Nanobody variants against an NYN domain-containing protein

The target is an NYN domain-containing protein from Rhodobacterales.

Target sequence: MRRSKAPENWAVVDGSNILHWREGIPDIATVREVVDALTASGLTPGVVFDANVGYKISDRYMNYKALASLLGLPVDRVMVAPKGTPADPLILQVARDLGATIVTNDRFRDWVDDYPNVLQAKELVQGGYRNGTLWLAL

Starting nanobody (VHH), numbered sequentially along the chain: QLQLVESGGGLVQAGGSLRLSCTASGSTDMMGWFRQGPGKEREFVAYIDRSGTSAYYADSVKGRFTISRDNAKNTLYLQMNSLKSEDTAVYYCAAIPATTFGNFVWGKGTRVTVSS

Modelled complex:
């Protein structure tokens, strides 16, 4: 039987938000760069996408296995919100359950009353590009 | 592997009520109900958080359906009231296994037919 180690220091990555950080152009390579930076910082990234991500990057639906392959991640590090559902409640619930920070520029204002601890400023990590270089507010 | 088994589907007249159940083989975080009507894509119905205290509904069912869970029994419920013919569908239970980052596991579904 394979011995599994439960990961610690989770960072939940709002993949569909981050997809647009480089000049608003949807690019899976942007998400990969953020994942790599979080890993280098000692965090364990888990990425959540809405169901539309495949259409934005390749004009077709992509499941979590395909996206994990594109990101170079194990399949249990990528989630895709079921079709017709927003990713926000999934991101917030998973982050609460894992005690994780959330990497996103979304402020989740409509969800503050339901997820107050997750949405404290220190639990949200913002980021973007400055002169072509990724920055994260870790 | 987490297993989900739905029950409670059947034939019901419009305006009637039906309660669906879904039993999980282990502990779960978020759970939800989805449905697929004839010739349609699968659509979201409702989510409920791990504690069972926060629920989120599709607009088409808000006020008529109530999602709930009993964690002691590892069971998810959907109380469906004021049923309409548009509610005819296969209803799927979905859940995230407890304390993991991972995608929803899906049940095989239970059929609900609303006759006029």
């Amino acid at each position: 039987m394979r011995r599994s180690k439960a990961p610690e220091n989770w960072a939940v990555v709002d993949g569909s938000n981050i997809l647009h950080w480089r000049e608003g152009i949807p690019d899976i390579a942007t998400v990969r760069e953020v994942v790599d930076a979080l890993t280098a910082s000692g965090l364990t990234p888990g990425v959540v996408f809405d169901a539309n991500v495949g259409y934005k990057i390749s004009d077709r639906y992509m499941n979590y296995k395909a996206l994990a392959s594109l990101l170079g991640l194990p399949v249990d590090r990528v989630m895709v919100a079921p079709k017709g559902t927003p990713a926000d409640p999934l991101i917030l619930q998973v982050a609460r359950d894992l005690g994780a920070t959330i990497v996103t520029n979304d402020r989740f204002r409509d969800w503050v009353d339901d997820y107050p601890n997750v949405l404290q400023a220190k639990e949200l990590v913002q980021g973007g590009y400055r002169n072509g270089t990724l920055w994260l507010a870790l | 592997q987490l297993q989900l088994v739905e029950s409670g589907g059947g034939l019901v007249q419009a305006g009637g009520s039906l309660r669906l159940s879904c039993t999980a083989s282990g502990s779960t975080d978020m759970m939800g109900w989805f449905r697929q009507g004839p010739g349609k894509e699968r659509e979201f119905v409702a989510y409920i958080d791990r504690s069972g205290t926060s629920a989120y509904y599709a607009d088409s069912v808000k006020g008529r359906f109530t999602i709930s869970r009993d964690n002691a029994k590892n069971t998810l419920y959907l109380q469906m009231n004021s049923l309409k013919s548009e509610d005819t569908a296969v209803y799927y239970c979905a859940a995230i296994p407890a304390t993991t980052f991972g995608n929803f596991v899906w049940g095989k579904g239970t059929r609900v037919t609303v006759s006029s």

All structures here are computational predictions, and all outcomes are calculated at their interfaces rather than measured.

The first variant makes the swap Arg50Tyr, replacing a binder arginine that rests against target Asp97. Its predicted effect on binding is essentially nothing. The tyrosine only grazes Asp97, so that contact seems to matter little in this pose. The starting design remains the template, the best design so far and the basis for the next variant.

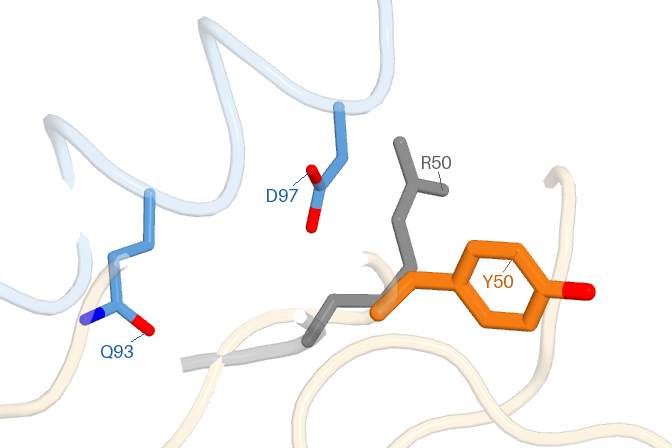
Arg50Tyr beside target Gln93 and Asp97, with the old side chain gray, the new one orange and target residues blue. Throughout, dashed lines are the polar contacts of just the one model drawn; only those that persist from model to model count as bonds in the text.

Arg50Glu/Ile96Tyr/Gly102Val/Asn103Ile changes the arginine and three residues around target Met79. Of these, Asn103 also meets target Tyr64 and hydrogen-bonds to the backbone of Val78 and Val80. All told, the variant is predicted to bind far more weakly, and no reliable pose emerges. Lost hydrogen bonds, crowding and an acid facing target Asp97 could each contribute.

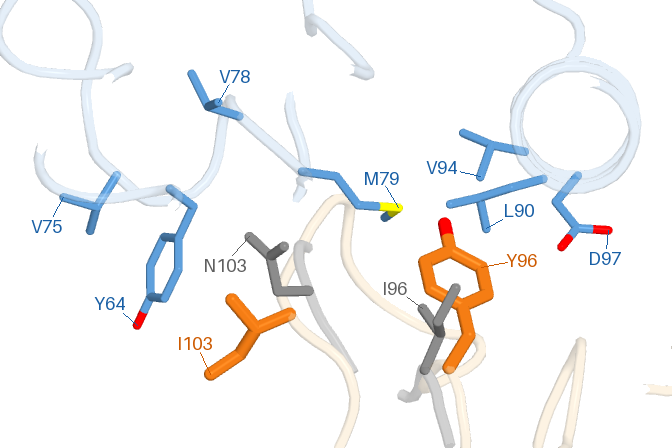
Asn103Ile and Ile96Tyr, with target Tyr64, Val78, Met79 and Leu90.

Tyr47Phe/Arg50Asn/Phe101Glu/Asn103Ile revisits positions 50 and 103. It also replaces Tyr47, which lies against target Thr85 and Pro89, and Phe101, which fills a target pocket lined by Trp10, Val48, Met79, Val94 and Leu98. The combination likely disfavors complex formation severely. The model cannot place the binder with confidence, and a charge in that nonpolar pocket is one plausible cause.

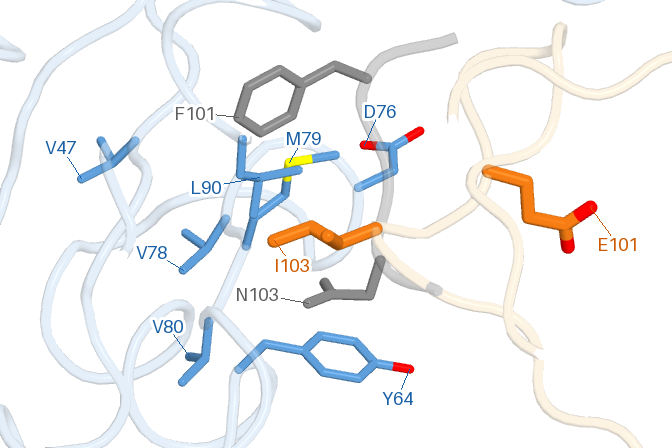
Phe101Glu and Asn103Ile laid onto the template's pose, with target Val47, Tyr64, Val78 and Met79.

Arg50Leu/Ser54Thr/Phe101Leu/Gly102Ser alters the arginine, the pocket residue, and Ser54 and Gly102, which brush target Asp114 and Met79 respectively. The computed outcome against the template is a wash. Leu101 reaches less of the pocket, keeping target Trp10, Gly46, Arg77 and Met79, while the other new residues make only light contact. The contacts do not explain why the looser fit is tolerated.

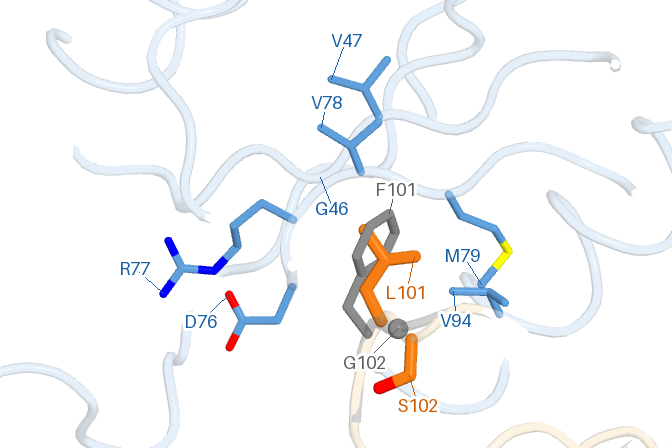
Phe101Leu and Gly102Ser, with target Gly46, Arg77, Met79 and Val94.

Phe104Ile replaces a ring that sits against target Pro82 and Leu90. With this swap, the nanobody is predicted to be a stronger binder than the template. Ile104 keeps Pro82 and trades Leu90 for Met79, where a compact branched chain may fit better. Elsewhere, binder Tyr56 gains a hydrogen bond to target Asp114 and the Thr99 backbone gains one to target Asp97, although binder Asp49 loses its salt bridge to target Arg96. This variant becomes the template.

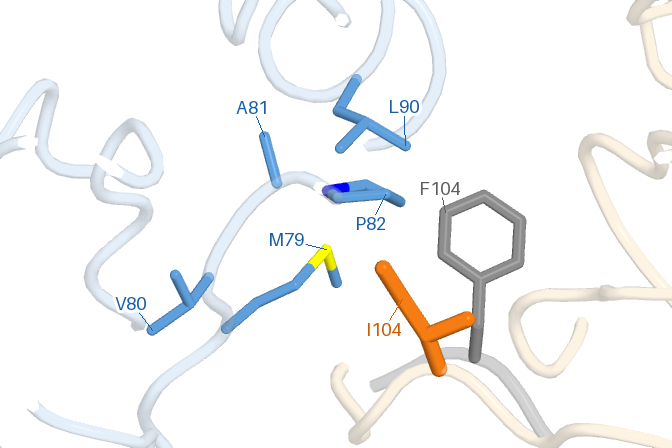
Phe104Ile, with target Met79, Pro82 and Leu90.

Tyr56Val removes the ring that leans on target Trp111 and hydrogen-bonds to Asp114. The modelled complex appears less stable than the template's. Valine meets target Pro89 instead, the pose shifts, and binder Arg50 loses the salt bridge it makes to target Asp97 in this template. Valine is probably too short to stand in for the ring.

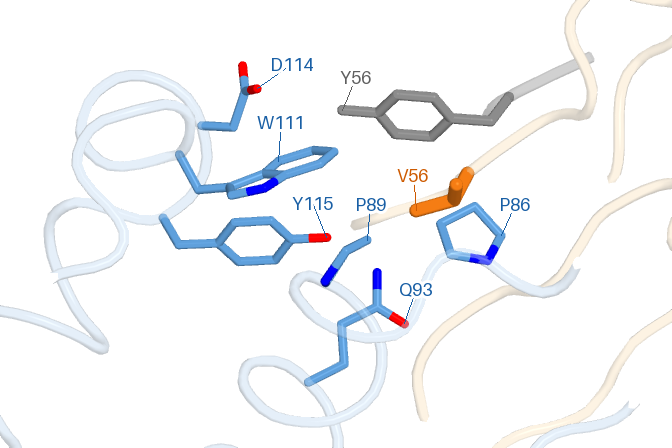
Tyr56Val, with target Pro89, Trp111, Asp114 and Tyr115.

Gly102Ser adds a side chain where glycine skims target Asp76 and Met79. It does essentially nothing to predicted binding and is not kept. Serine touches the same residues just as lightly, and binder Ile96 picks up target Val94. There seems to be room for a small side chain, but little for it to grip.

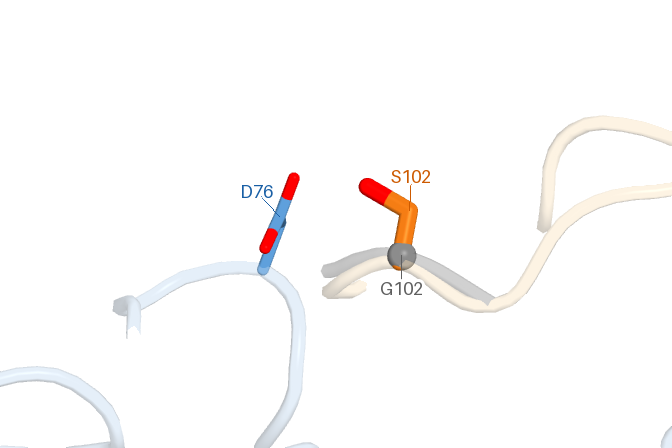
Gly102Ser beside target Asp76.

Asp29Gly/Arg50Tyr/Thr100Trp/Gly102Trp removes both an acid close to target Asp97 and the salt bridge to it. Thr100 lightly touches target Trp10, Asp97 and Leu98, and Gly102 lies by Asp76. Overall, the variant is expected to bind far more weakly, with no dependable pose. The lost bridge may contribute, as may bulky tryptophans on both sides of binder Phe101.

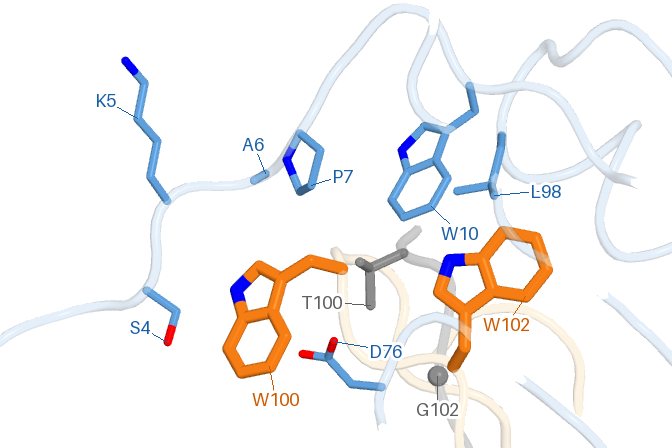
Gly102Trp and Thr100Trp, with target Ala6, Trp10, Asp76 and Leu98.

Tyr56Trp/Thr99Arg/Phe101Met/Asn103Val changes the pocket residue and three hydrogen-bonding residues: Tyr56 bonds to target Asp114, Thr99 to Asp97, and Asn103, in this template, to the Val75 backbone. These swaps likely disfavor complex formation by a wide margin. Trp56 and Arg99 preserve their bonds, but Met101 loses much of the pocket and Val103 keeps only target Tyr64. That points toward the last two swaps, though neither is isolated.

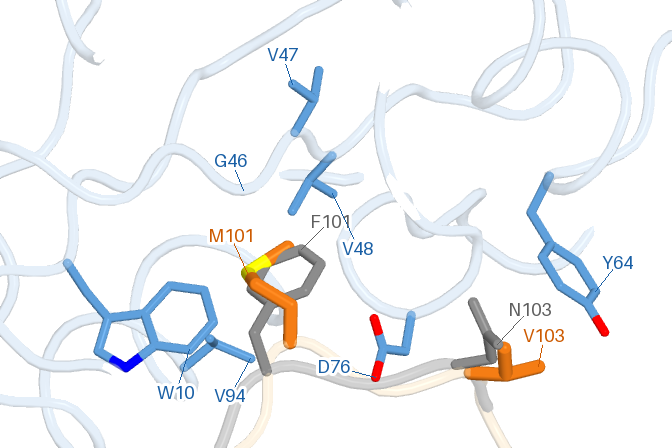
Phe101Met and Asn103Val, with target Trp10, Gly46, Val47 and Tyr64.

Met30Thr/Arg50Lys/Phe101Leu/Ile104Phe replaces the methionine lying across target Pro89, Leu90 and Gln93, along with the bridging arginine, the pocket residue and the isoleucine on Met79. The predicted result is a wash, so the template stays. In a shifted pose, Thr30 and Lys50 hydrogen-bond to target Asp97, and the Leu101 backbone pairs with that of target Asp76 and Val78. These gains may be offset by the return of Phe104 and the loss of the Tyr56 and Thr99 hydrogen bonds.

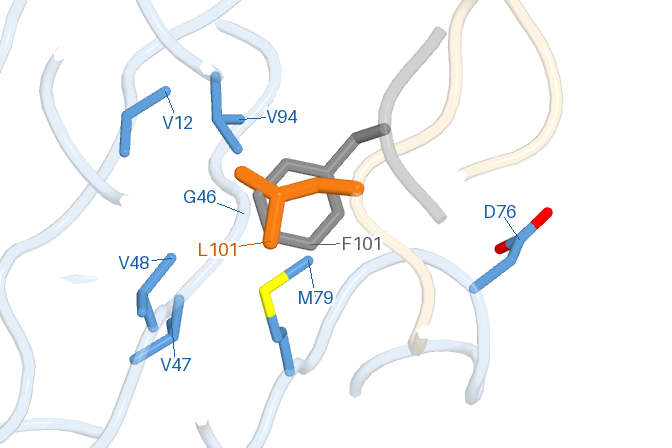
Phe101Leu, with target Val12, Val48, Asp76 and Met79.

Ile96Val/Pro97Ala/Phe101Leu/Ile104Phe repeats the swaps at 101 and 104. It also trims Ile96, which contacts target Met79 and Leu90, and Pro97, which just reaches target Asp97. The computed complex appears less stable than the template's. The pose shifts and Leu101 again pairs with the target backbone, but Val96 scarcely reaches Met79 and Ala97 has no lasting contact. The pairing apparently cannot make up for the other changes.

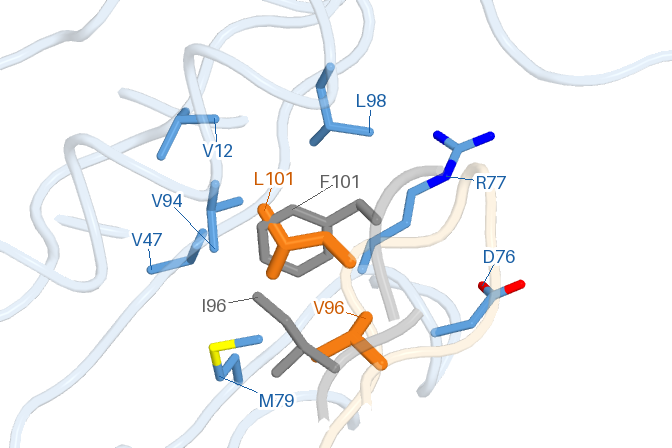
Phe101Leu and Ile96Val, with target Asp76, Met79, Val94 and Leu98.

Phe101Leu alone replaces the ring that spans the target pocket from Trp10 to Met79 and Leu98. It sharply reduces predicted binding. Leucine retains only target Trp10, Gly46, Arg77 and Val94 and forms no backbone pairing, while binder Thr99 and Asn103 lose their hydrogen bonds. An underfilled pocket is a likely cause, but the cost must depend on context, since a similarly loose leucine is tolerated in the earlier combination on the starting design.

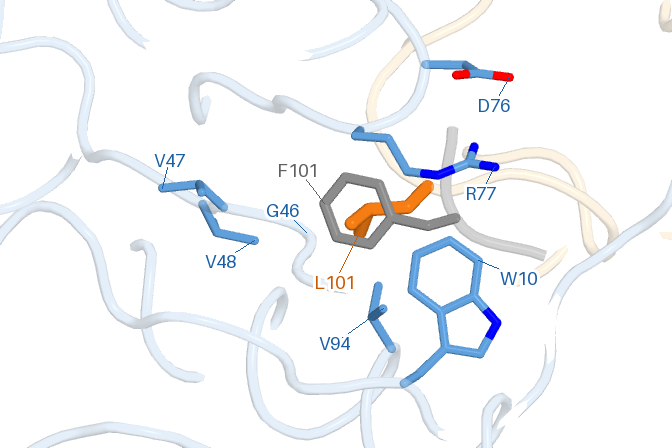
Phe101Leu, with target Trp10, Gly46, Arg77 and Val94.

Arg50Ser shortens the residue that forms the salt bridge to target Asp97. All told, the variant is predicted to bind much more weakly. Serine hydrogen-bonds to target Gln93 and Arg96, but binder Tyr56 and Thr99 lose their bonds to the target. In this template, the long basic side chain may help hold the surrounding contacts in place.

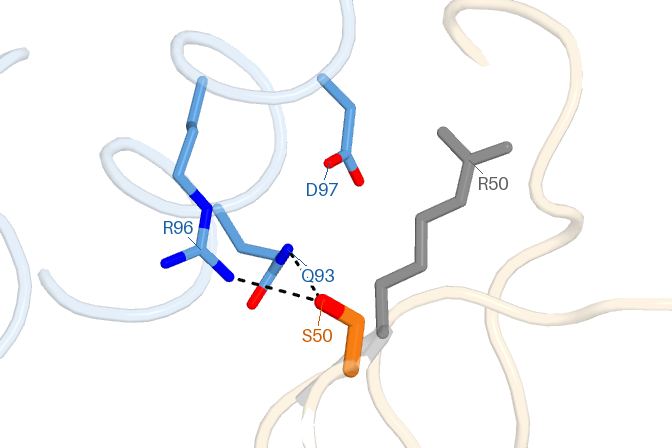
Arg50Ser, with target Gln93, Arg96 and Asp97.

Pro97Lys replaces a binder proline that has only glancing contact with target Asp97. The swap likely disfavors complex formation heavily. Lysine finds no steady partner, and the pose shifts, costing binder Thr99 and Asn103 their hydrogen bonds and parting Ile104 from target Met79, despite new contacts elsewhere. The proline probably serves by shaping the loop that carries these residues.

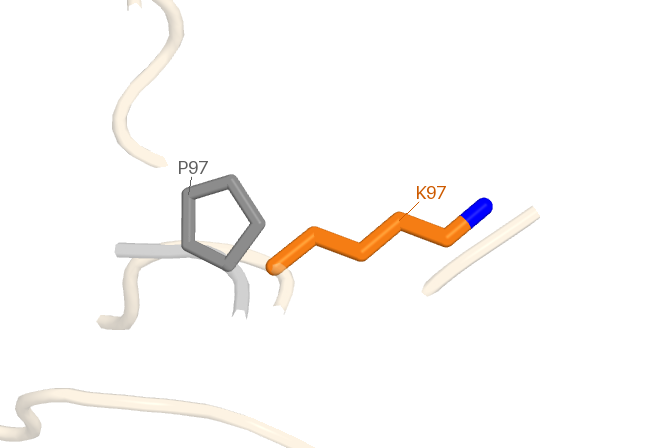
Pro97Lys, with no target residue near enough to draw.

Asp49Arg/Arg50His/Ile96Leu/Phe101Tyr changes an aspartate that grazes target Gln93, the bridging arginine, the isoleucine on target Met79 and Leu90, and the pocket residue. The computed outcome against the template is a large loss. Without a trustworthy pose the cause is uncertain, but the missing arginine and a hydroxyl in the nonpolar pocket are both candidates.

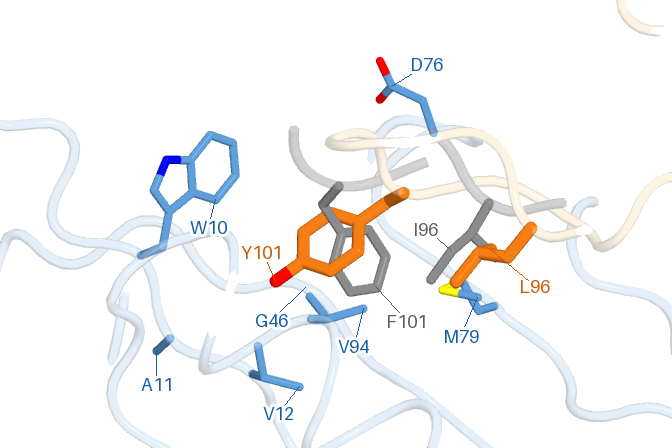
Phe101Tyr and Ile96Leu, with target Trp10, Val12, Met79 and Val94.

Tyr56Phe/Ile96Leu/Asn103Pro/Ile104Asp replaces the hydrogen-bond partners of target Asp114 and Val75, and both isoleucines on target Met79. With these swaps, the nanobody is expected to be a far weaker binder, and its placement is uncertain. Aspartate would bring charge to a nonpolar patch and proline could distort the loop, but their effects cannot be separated from the rest.

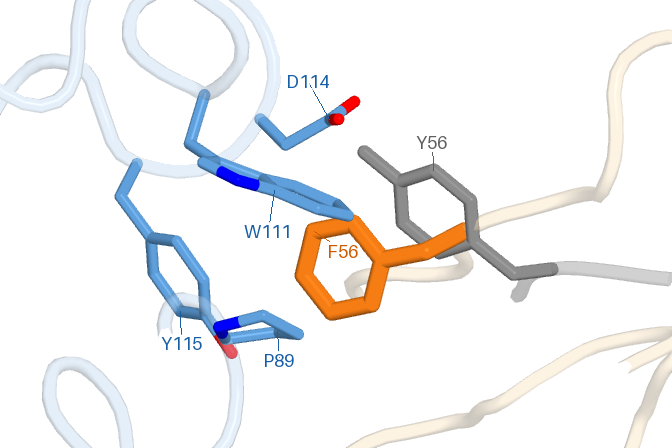
Tyr56Phe, with target Pro89, Trp111, Asp114 and Tyr115.

Arg50Tyr is now made on the Ile104 template, where the arginine forms a salt bridge with target Asp97. The modelled complex appears far less stable. Tyrosine merely brushes target Gln93 and Arg96, and the hydrogen bonds from binder Thr99 and Asn103 disappear. The same swap is neutral in the starting design, presumably because there is no bridge to lose there.

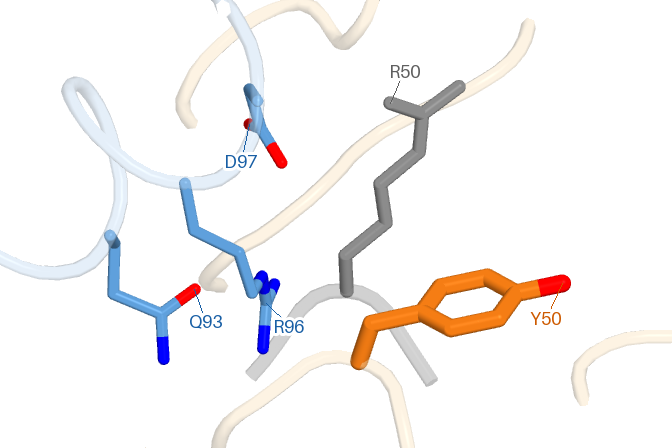
Arg50Tyr, with target Gln93, Arg96 and Asp97.

Met30Thr/Ala55Thr/Thr99Asp/Phe101Leu changes the methionine on target Pro89, Leu90 and Gln93, an alanine with no steady contact, the threonine whose backbone bonds to target Asp97, and the pocket residue. Together the swaps improve predicted binding, and all are kept. The pose shifts, and Leu101 occupies most of the pocket while pairing backbone to backbone with target Asp76, Val78 and Met79. Thr30 hydrogen-bonds to target Asp97, Asp99 meets target Ala6, and Thr55 grazes target Gln93. The new arrangement seems to outweigh the loss of the binder's Arg50 salt bridge and its Tyr56 and Asn103 hydrogen bonds, though no single swap can take the credit.

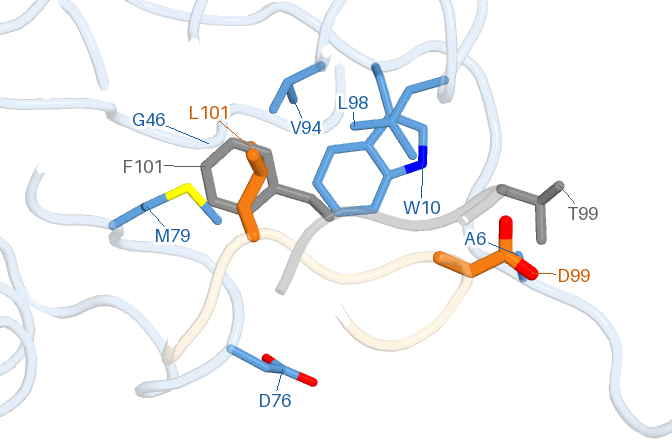
Phe101Leu and Thr99Asp, with target Ala6, Trp10, Asp76 and Met79.

The best design overall is Met30Thr/Ala55Thr/Thr99Asp/Phe101Leu/Phe104Ile. It is predicted to bind far better than the start, and its interface is modelled with confidence.

Final sequence: QLQLVESGGGLVQAGGSLRLSCTASGSTDTMGWFRQGPGKEREFVAYIDRSGTSTYYADSVKGRFTISRDNAKNTLYLQMNSLKSEDTAVYYCAAIPADTLGNIVWGKGTRVTVSS

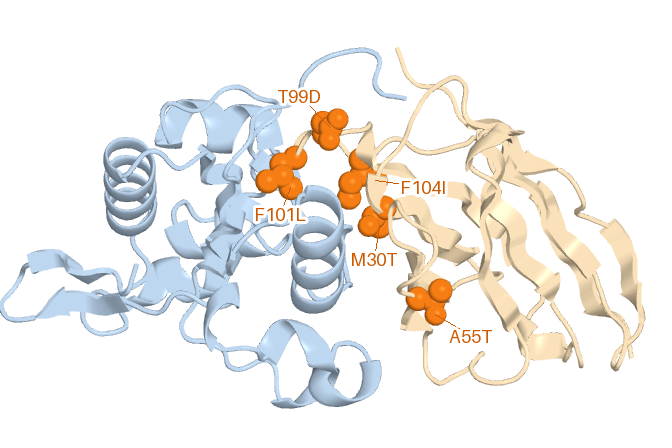
The whole final complex, with the target pale blue, the binder pale orange and side chains that differ from the start as orange spheres.

The predictions favor a binder that puts a hydrophobic residue at position 101 into the target pocket formed by Trp10, Val48, Met79, Val94 and Leu98. Phenylalanine fills it well. Leucine is costly as a lone swap, and appears in an improved design only with other swaps and backbone pairing to target Asp76, Val78 and Met79. Around the pocket, the favored binder residues are isoleucine at 96 and 104 against target Met79, proline at 97, a small residue at 102, and asparagine at 103 beside target Tyr64.

Along the target helix bearing Gln93, Arg96 and Asp97, the predictions favor polar partners. In the best design, binder Thr30 and Arg50 hydrogen-bond to Asp97, and binder Asp49 forms a salt bridge with Arg96. An aromatic ring at binder position 56 covers target Trp111.

The predictions argue against shortening residue 56, replacing Pro97, or removing the positive charge at 50 where it forms a salt bridge. Acids at 101 or 104, bulky residues at 100 and 102, and nonpolar replacements for Asn103 also look best avoided, although that evidence comes only from combined swaps.